The starting design is a 121-residue nanobody that sits across one face of a DUF1330 domain-containing protein from Cyanophyceae, touching helices, strands and the loops between them. Every structure and every verdict on binding here is computed from predicted complexes, and none has been measured. Residues are numbered sequentially along each chain.

Target: MSTIMITVGNLAENGAESLERYAQGVIPLLEQAGVKILGRYQGIEALVGEHPFDLVAVMEFPSLEAMKQFLASDAYGAMIPDRERAFKYLRTFACNTL
Starting nanobody: QVQLVESGGGSVQAGGSLRLSCAASGVTLSRTLSGWFRQAPGKQREFVAAILGIVGKTYYADSVKGRFTITRDNAKNTMYLQMDSLKPEDTAVYYCNAFDLPPKAPVPSYWGQGTQVTVSS

Modelled complex:
């Protein structure tokens, strides 16, 4: 059963270099895990609520278990320092289609 | 092929201004995270400023905030760095950079050849 990951985030003021390293490390790992990138979006403005986001990504994993294994993997774990330096705010959600 | 070509570097006295340009071909800057880095002799390259996507949200290093302004002309596929109130510590080779986020590896980062900025007391 496929599972959707939705990620929303705001870049840190000097997070551009760390975002580059994070993406360079993570995109090959996503590819190896059979992940399909369904969409990547730049936020324009908040329409309801007060929290706009700079970046939004929507991805499809083969399963929730595959998603959890990816996030818990040593390879992904090595990217967490760059993730933390790149984003001042980041939230990632596992979702099913209704 | 992607090319980034910087221009506008030079020498200026402290307190002066310079405007750097980066003309891009082979990549559409409004679809990237792009900007400027600099490297002084004997130091690591450091982030200066960036502009993200079609919305054009900007980001600045603390050391340049309020003095430098990054802008982009989408029709010319060119970005600019306006540098005001220049200080001797701004002396460096300035590099433009474009970071393209494709859906698969490799995830390329493109760099210009650099332009020298020298600020004298």
């Amino acid at each position: 059963m496929s599972t959707i990951m939705i990620t929303v985030g705001n870049l840190a003021e000097n997070g551009a270099e760390s975002l580059e390293r994070y993406a360079q490390g993570v995109i090959p790992l996503l590819e190896q895990a059979g992940v399909k990138i369904l969409g990547r979006y730049q936020g324009i403005e908040a329409l309801v609520g007060e929290h706009p986001f700079d970046l939004v990504a929507v991805m499809e994993f083969p399963s929730l278990e595959a998603m959890k294994q990816f996030l818990a993997s040593d390879a992904y774990g090595a990217m967490i320092p760059d993730r933390e330096r790149a984003f001042k705010y980041l939230r990632t959600f596992a979702c099913n289609t209704l | 092929q992607v090319q980034l070509v910087e221009s506008g570097g030079g020498s200026v006295q402290a307190g002066g201004s310079l405007r750097l340009s980066c003309a891009a071909s082979g990549v559409t800057l409004s679809r990237t995270l792009s900007g400027w880095f600099r490297q002084a002799p004997g130091k690591q390259r450091e982030f200066v400023a960036a502009i993200l996507g079609i919305v054009g949200k900007t980001y600045y290093a603390d050391s340049v905030k309020g003095r430098f302004t990054i802008t982009r002309d989408n029709a010319k596929n060119t970005m600019y760095l306006q540098m005001d109130s220049l200080k001797p510590e701004d002396t460096a080779v300035y590099y433009c950079n474009a970071f393209d986020l494709p859906p698969k590896a490799p995830v390329p980062s493109y760099w210009g050849q650099g332009t020298q900025v020298t600020v004298s007391s």

In the nanobody's CDR1, Leu33 rests against the target's Leu11 and Ala16. In CDR2, the backbones of Leu52, Ile54 and Val55 hydrogen-bond to the target's Gln42, Lys57 forms a salt bridge with its Asp54, and Tyr59 reaches Leu11, Glu13 and Asp54. CDR3 supplies Phe99 and Val107, which lie over the target helix carrying Glu20, Ala23, Gln24 and Ile27, while the backbones of Leu101 and Pro102 hydrogen-bond to Arg40 on a strand. This design is the first reference.

### Phe99Leu/Pro103Gln

Both substitutions are in CDR3. Phe99 covers the target's Glu20, Ala23 and Gln24; Pro103 makes only light contact with Ile27, Ile37 and Arg40. The variant comes out behind in the prediction, so the reference stands. Leu99 now meets Leu19 and Glu20, while Gln103 gains hydrogen bonds to Arg40, through its own backbone and its side chain. Nearby, Leu101 and Ala105 lose backbone hydrogen bonds. The smaller, non-aromatic Leu99 probably covers the helix less well, though the pair was tested only together.

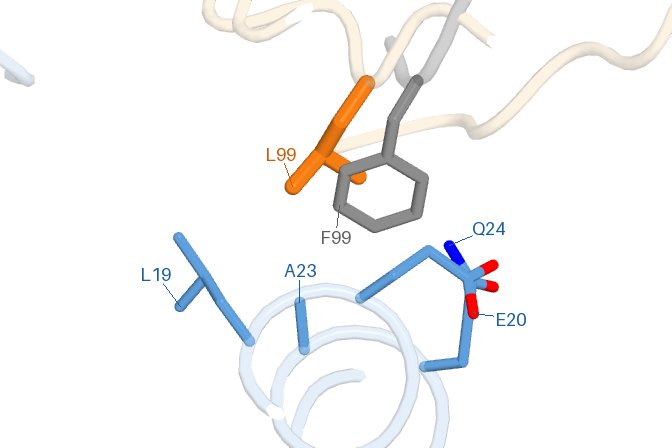
Close-up of Phe99Leu, with the old side chain gray, the new one orange and the target's Leu19, Glu20, Ala23 and Gln24 blue. Each close-up shows one of several predicted models, with close polar atoms joined by dashes; a bond that most other predictions lack is treated as absent in the text.

### Leu33Ser/Gly53Ala

Leu33 in CDR1 touches the target's Leu11 and Ala16, and Gly53 in CDR2 grazes Gln42. With both replaced, computed binding goes down sharply and the reference is kept. The nanobody is also placed differently: Ser33 and the backbone of Ala53 each hydrogen-bond to the target's Glu20. Serine is small and polar, so it likely makes a poor substitute for leucine beside Leu11 and Ala16, but the shifted pose blurs any residue-by-residue reading.

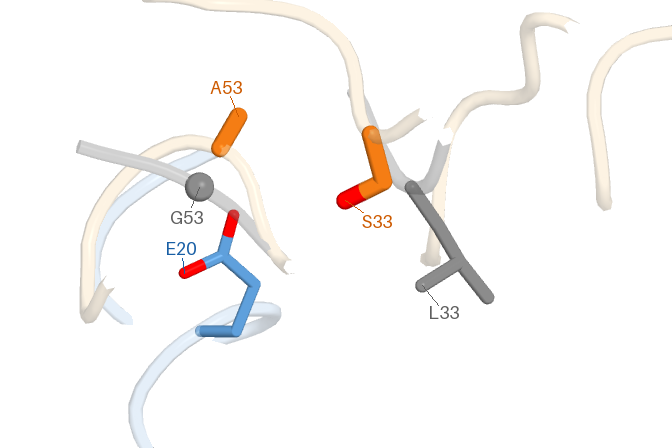
Close-up of Leu33Ser and Gly53Ala, with the old binder laid onto the new pose and the target's Glu20 drawn.

### Leu52Val/Phe99Ala/Pro103Asn

Here Leu52, which lies against the target's Leu55 and hydrogen-bonds to Gln42 through its backbone, is trimmed to valine. Phe99 and Pro103, still in their original roles, become alanine and asparagine. The variant is inferior by the score, by a wide margin, and the reference does not change. The prediction settles on no dependable placement, so there are no new contacts to interpret. Two of the three changes remove nonpolar bulk, which may contribute.

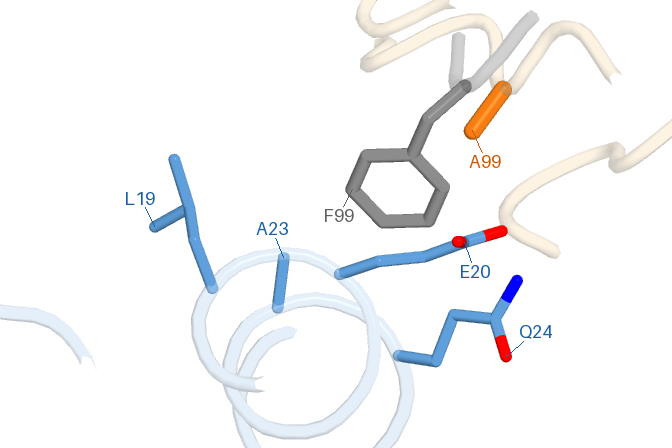
Close-up of Phe99Ala, with the target's Leu19, Glu20, Ala23 and Gln24 drawn.

### Leu33Lys/Leu52Ile/Ser109Thr

Leu33 and Leu52 contact the target as before, and Ser109, late in CDR3, hydrogen-bonds to its Glu20. The three substitutions together are predicted to weaken binding severely; the reference remains in place. Again the modelled pose is too uncertain to supply contacts. The most drastic change in character is Leu33Lys, which would set a positive charge against the nonpolar Leu11 and Ala16, a plausible but unisolated cause.

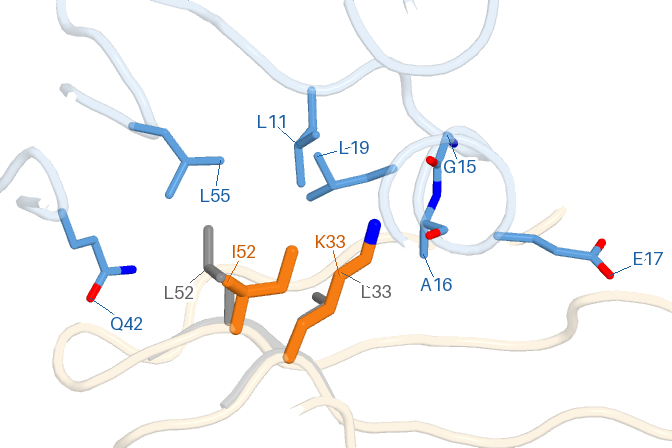
Close-up of Leu33Lys and Leu52Ile, with the variant laid onto the earlier design's pose and the target's Leu11, Gly15, Ala16, Glu17, Leu19, Gln42 and Leu55 drawn.

### Leu33Met/Pro102Leu

This variant keeps position 33 nonpolar and replaces Pro102, whose backbone hydrogen-bonds to the target's Arg40. It is expected to be a weaker binder than the reference, which is retained. Yet Met33 still touches Leu11 and Ala16, and the backbone of Leu102 still bonds to Arg40. The listed contacts do not explain the loss.

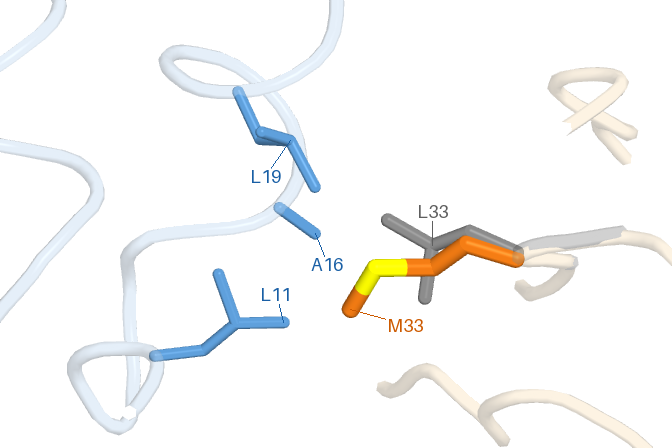
Close-up of Leu33Met, with the target's Leu11, Ala16 and Leu19 drawn.

### Ile54Asn/Leu101Met

Ile54 in CDR2 and Leu101 in CDR3 both reach the target through their backbones, to Gln42 and Arg40 respectively. With both side chains exchanged, the variant comes out ahead in the prediction and becomes the new reference. Both backbone hydrogen bonds persist, and neighboring Leu52 now also lies against Gln42. That is a modest change, and the contacts do not show which substitution matters.

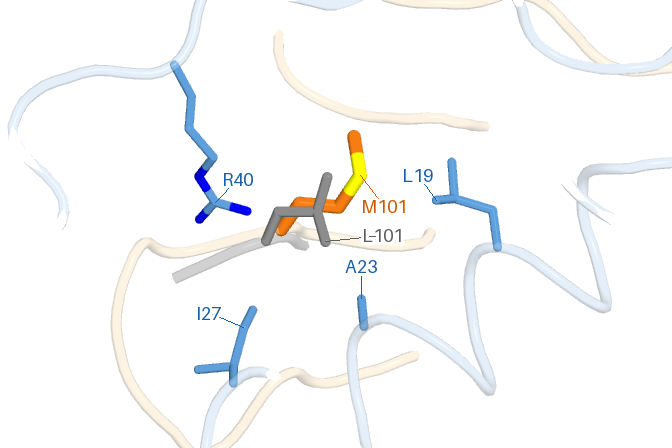
Close-up of Leu101Met, with the target's Leu19, Ala23, Ile27 and Arg40 drawn.

### Pro102Leu/Lys104Arg

In the new reference, Pro102 sits lightly near the target's Ile27 and Arg40, and Lys104 lightly near Ile27 and Glu31. Replacing both makes computed binding fall a long way, and the reference holds. Neither Leu102 nor Arg104 keeps a steady contact. Met101 picks up Leu55, but Phe99 no longer lies against Gln24. Lysine and arginine carry the same charge, so the loss of proline may matter more, though this pair cannot prove it.

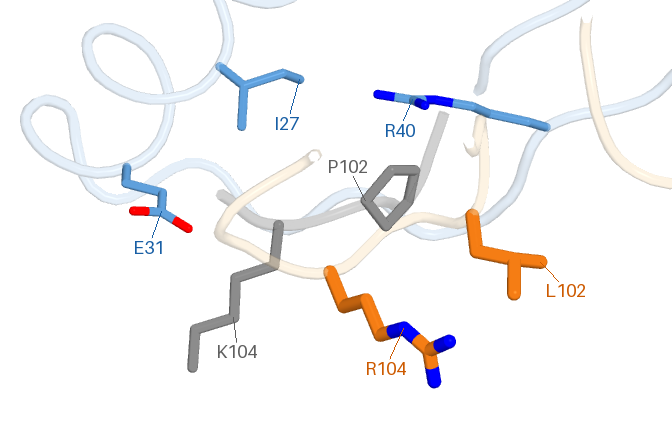
Close-up of Pro102Leu and Lys104Arg, with the target's Ile27, Glu31 and Arg40 drawn.

### Gly56Trp/Tyr59Phe/Phe99Tyr

Gly56 barely meets the target's Gln42. Tyr59 touches Leu11 and Glu13 and hydrogen-bonds to Asp54, and Phe99 covers Glu20, Ala23 and Gln24. This trio is far inferior by the score, leaving the reference as it was. No reliable pose emerges. Tyr59Phe removes the hydroxyl group, Phe99Tyr adds one, and Gly56Trp introduces a great deal of bulk; any of these could be at fault.

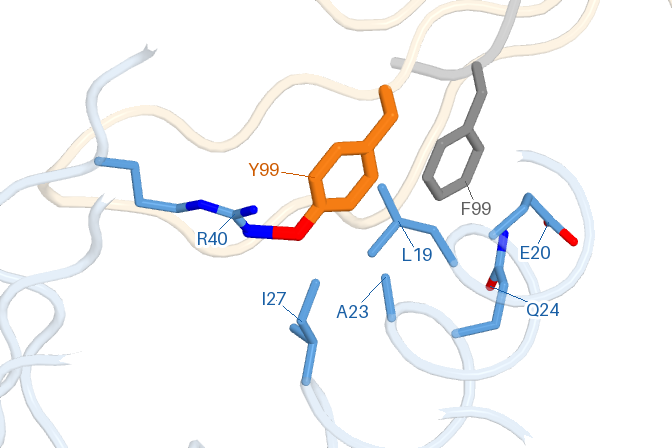
Close-up of Phe99Tyr, with the target's Leu19, Glu20, Ala23, Gln24, Ile27 and Arg40 drawn.

### Pro103Gln/Lys104Arg/Pro108Lys

Pro103 rests on the target's Ile37, Lys104 has only slight contact with Ile27 and Glu31, and Pro108 has no steady contact. The triple variant is predicted to strengthen binding and takes over as the reference. Gln103 now lies against Gly39 and Tyr41, hydrogen-bonds to Tyr41, and pairs backbone to backbone with Arg40. The side chain of Arg104 hydrogen-bonds to the backbone of Leu38. Elsewhere, Asn97 bonds to Glu20, the backbone of Ala105 bonds to Arg40, and Pro106 meets Ile27. Lys108 still touches nothing steadily. The likely benefit is that polar side chains at 103 and 104 can hydrogen-bond along this strand, but the three changes are not separated.

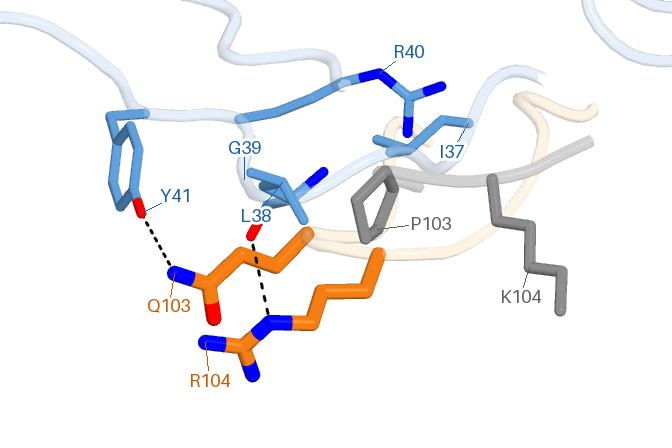
Close-up of Pro103Gln and Lys104Arg, with the old binder laid onto the new pose and the target's Ile37, Leu38, Gly39, Arg40 and Tyr41 drawn.

### Ser34Ala/Ser109Leu

Ser34 in CDR1 has no steady target contact, while Ser109 hydrogen-bonds to the target's Glu20. This variant is superior by the score and becomes the reference. Ala34 remains out of contact. Leu109 gives up the hydrogen bond and lies against Glu20 and Gln24, while Phe99 lets go of Gln24. Leucine's larger side chain probably covers more of the helix, although Ser34Ala could also contribute.

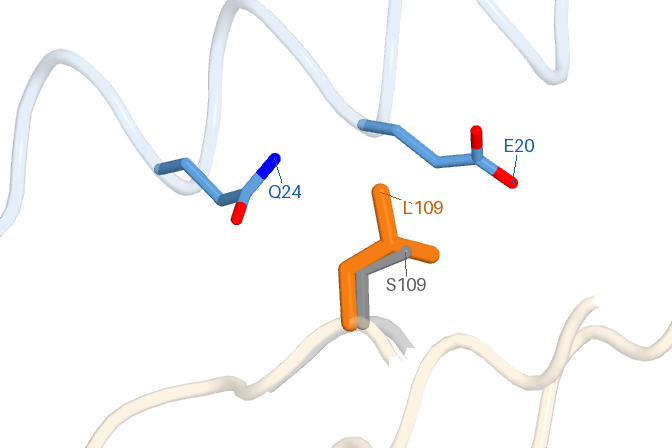
Close-up of Ser109Leu, with the target's Glu20 and Gln24 drawn.

### Gln103Thr/Arg104Lys

Gln103 sits on the target's Gly39 and pairs with the backbone of Arg40; the side chain of Arg104 hydrogen-bonds to the backbone of Leu38. Exchanging both leaves computed binding essentially level, and the reference is not replaced. Thr103 preserves both contacts, and Lys104 rests on Leu38 without that hydrogen bond. Since polarity at 103 and positive charge at 104 are both conserved, a near tie is reasonable.

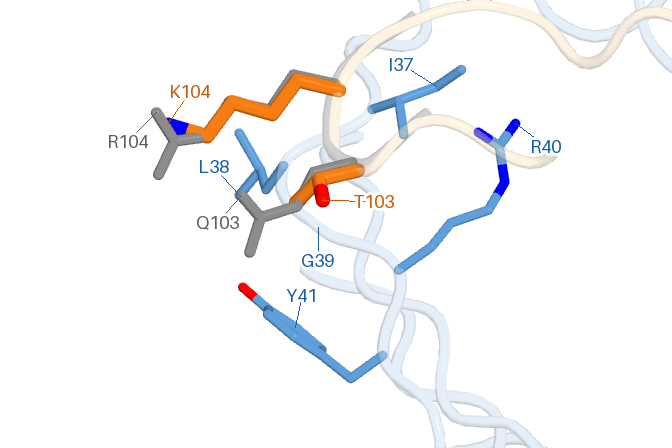
Close-up of Gln103Thr and Arg104Lys, with the target's Ile37, Leu38, Gly39, Arg40 and Tyr41 drawn.

### Gly53Leu/Val55Leu/Pro106Leu

Gly53 only brushes the target's Gln42. Val55 contacts Gln42 and Ile44 and adds a backbone hydrogen bond to Gln42, while Pro106 lies against Ile27. Adding three leucines is predicted to weaken binding greatly, and the reference stays. Leu53 gains Gln42, Leu55 keeps its predecessor's contacts, and Leu106 shifts to Leu30, Glu31 and Ile37. Meanwhile Phe47 loses Asn14, Leu52 loses Leu55, and Lys57 no longer lies against Asp54. The extra bulk may disturb these neighbors.

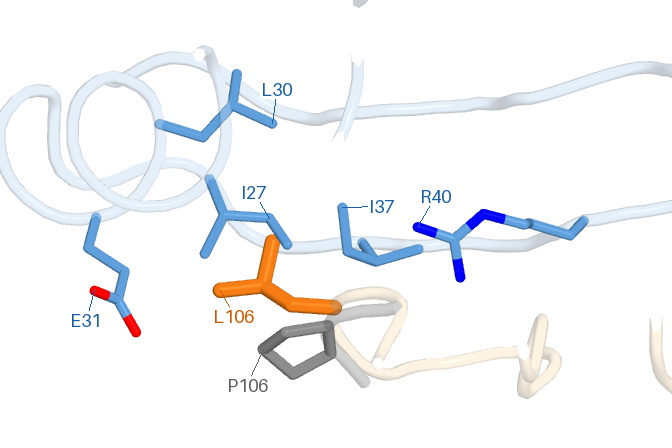
Close-up of Pro106Leu, with the target's Ile27, Leu30, Glu31, Ile37 and Arg40 drawn.

### Leu33Tyr/Gly53Arg

Leu33 still covers the target's Leu11 and Ala16, and Gly53 still skims Gln42. With tyrosine and arginine in their places, the variant falls far behind in the prediction; the reference carries on. The model offers no trustworthy placement. Both new side chains are larger and more polar, and may fit poorly here.

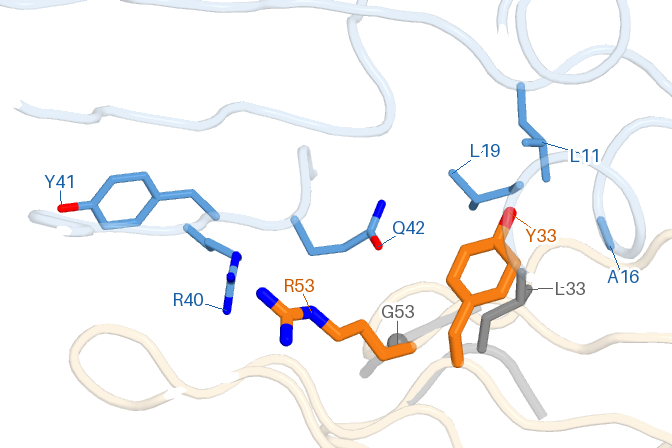
Close-up of Leu33Tyr and Gly53Arg, with the target's Leu11, Ala16, Leu19, Arg40, Tyr41 and Gln42 drawn.

### Ala50Glu/Pro102Gly

Ala50 in CDR2 comes just within reach of the target's Ala16, and the backbone of Pro102 hydrogen-bonds to Arg40. This variant is expected to be a much weaker binder, so the reference survives. The side chain of Glu50 hydrogen-bonds to the backbone of Ala16, and Gly102 keeps its backbone bond. However, Phe37 loses Glu17, Phe47 loses Ala16, and Lys57 loses its packing against Asp54. Glu50 also brings negative charge to a region holding the target's Glu13 and Glu17, a possible penalty.

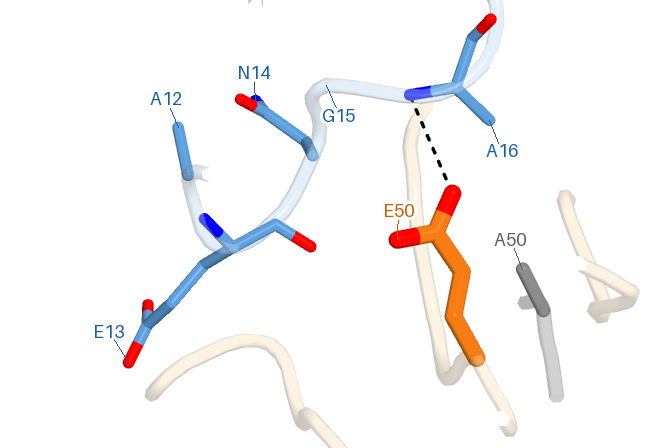
Close-up of Ala50Glu, with the target's Ala12, Glu13, Asn14, Gly15 and Ala16 drawn.

### Leu52Phe/Tyr59Pro

Leu52 touches the target's Gln42 and Leu55 and hydrogen-bonds to Gln42 through its backbone. Tyr59 contacts Leu11 and Glu13 and bonds to Asp54. Computed binding goes down heavily when both change, and the reference is unchanged. Phe52 reaches Leu11, Gln42 and Leu55 but loses the backbone bond; Pro59 retains only a trace of contact with Glu13. Proline has neither tyrosine's aromatic ring nor its hydroxyl, which probably hurts.

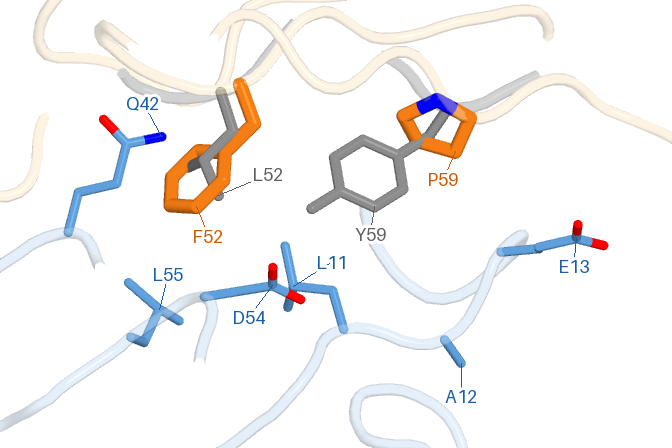
Close-up of Leu52Phe and Tyr59Pro, with the target's Leu11, Ala12, Glu13, Gln42, Asp54 and Leu55 drawn.

### Pro102Glu/Gln103Asp

The backbone of Pro102 bonds to the target's Arg40, and Gln103 lies on Gly39 while pairing with Arg40's backbone. Two acidic replacements leave the variant far inferior by the score, and the reference persists. Glu102 keeps its backbone bond, but Asp103 loses the pairing and hardly meets Gly39 or Arg40. Pro106 also leaves Ile27. Despite Arg40's positive charge, no salt bridge appears; Asp103's shorter side chain may simply reach less.

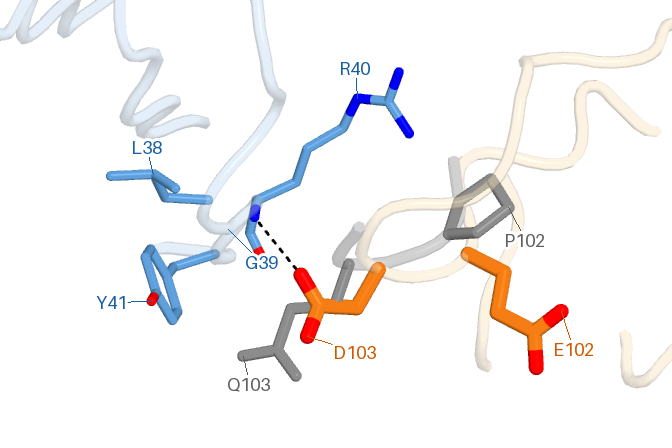
Close-up of Pro102Glu and Gln103Asp, with the target's Leu38, Gly39, Arg40 and Tyr41 drawn.

### Gly53Gln/Ala105Asp/Val107Thr

Gly53 has its usual faint contact with the target's Gln42, the backbone of Ala105 bonds to Arg40, and Val107 covers Ala23, Gln24 and Ile27. The triple variant is predicted to bind far more weakly, and the reference is kept. Gln53 adds little, and Asp105 retains the backbone bond. Thr107 keeps only Ile27 from the old set, adding a hydrogen bond to Arg40. Tyr60 and Pro106 also lose contacts. Threonine's polarity likely suits the nonpolar Ala23 and Ile27 less well than valine.

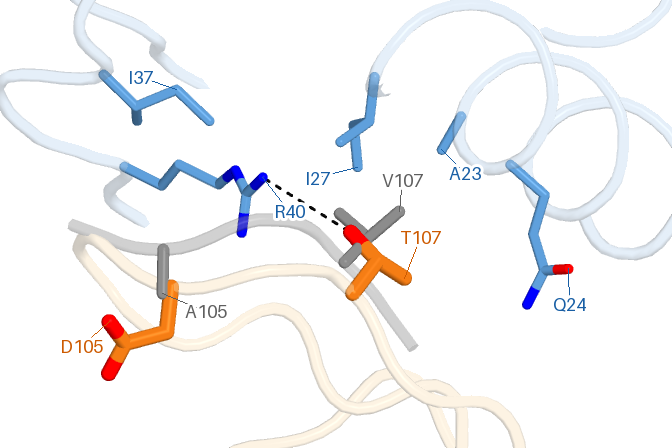
Close-up of Ala105Asp and Val107Thr, with the target's Ala23, Gln24, Ile27, Ile37 and Arg40 drawn.

### The final design

The best design overall is the reference set by Ser34Ala/Ser109Leu. It also carries Ile54Asn, Leu101Met, Pro103Gln, Lys104Arg and Pro108Lys, and is predicted to bind far more strongly than the start.

Final nanobody: QVQLVESGGGSVQAGGSLRLSCAASGVTLSRTLAGWFRQAPGKQREFVAAILGNVGKTYYADSVKGRFTITRDNAKNTMYLQMDSLKPEDTAVYYCNAFDMPQRAPVKLYWGQGTQVTVSS

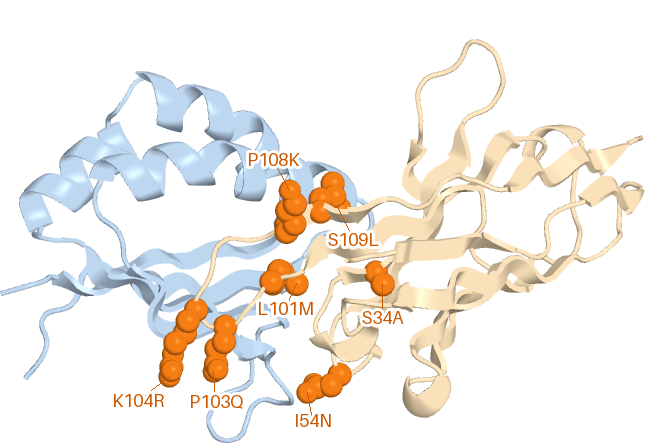
The whole final complex, with the target pale blue, the binder pale orange and the side chains that differ from the start shown as orange spheres.

### What this target wants from a binder

The predictions favor a nonpolar side chain at binder position 33, facing the target's Leu11 and Ala16. Leucine outlasts serine, lysine, methionine and tyrosine, though each was tested with a partner. Phe99 and Val107 appear best left alone over the helix around Ala23, and Leu109 seems a useful addition there. At 52, leucine is favored over valine, isoleucine and phenylalanine, again without an isolated test.

Around the target's Asp54, keep Tyr59, with both its ring and its hydroxyl, and Lys57, whose salt bridge suits that acid but whose replacement was never tried. Along the strand from Leu38 to Tyr41, the predictions favor an uncharged polar residue at 103, where glutamine and threonine score alike, and a positive one at 104. Pro102 is worth keeping: every variant that replaced it lost, even when its backbone bond survived.

The changes to avoid are acids at 50, 102, 103 and 105, and side chains added at Gly53. All of these came in losing combinations, so they are cautions rather than proven faults.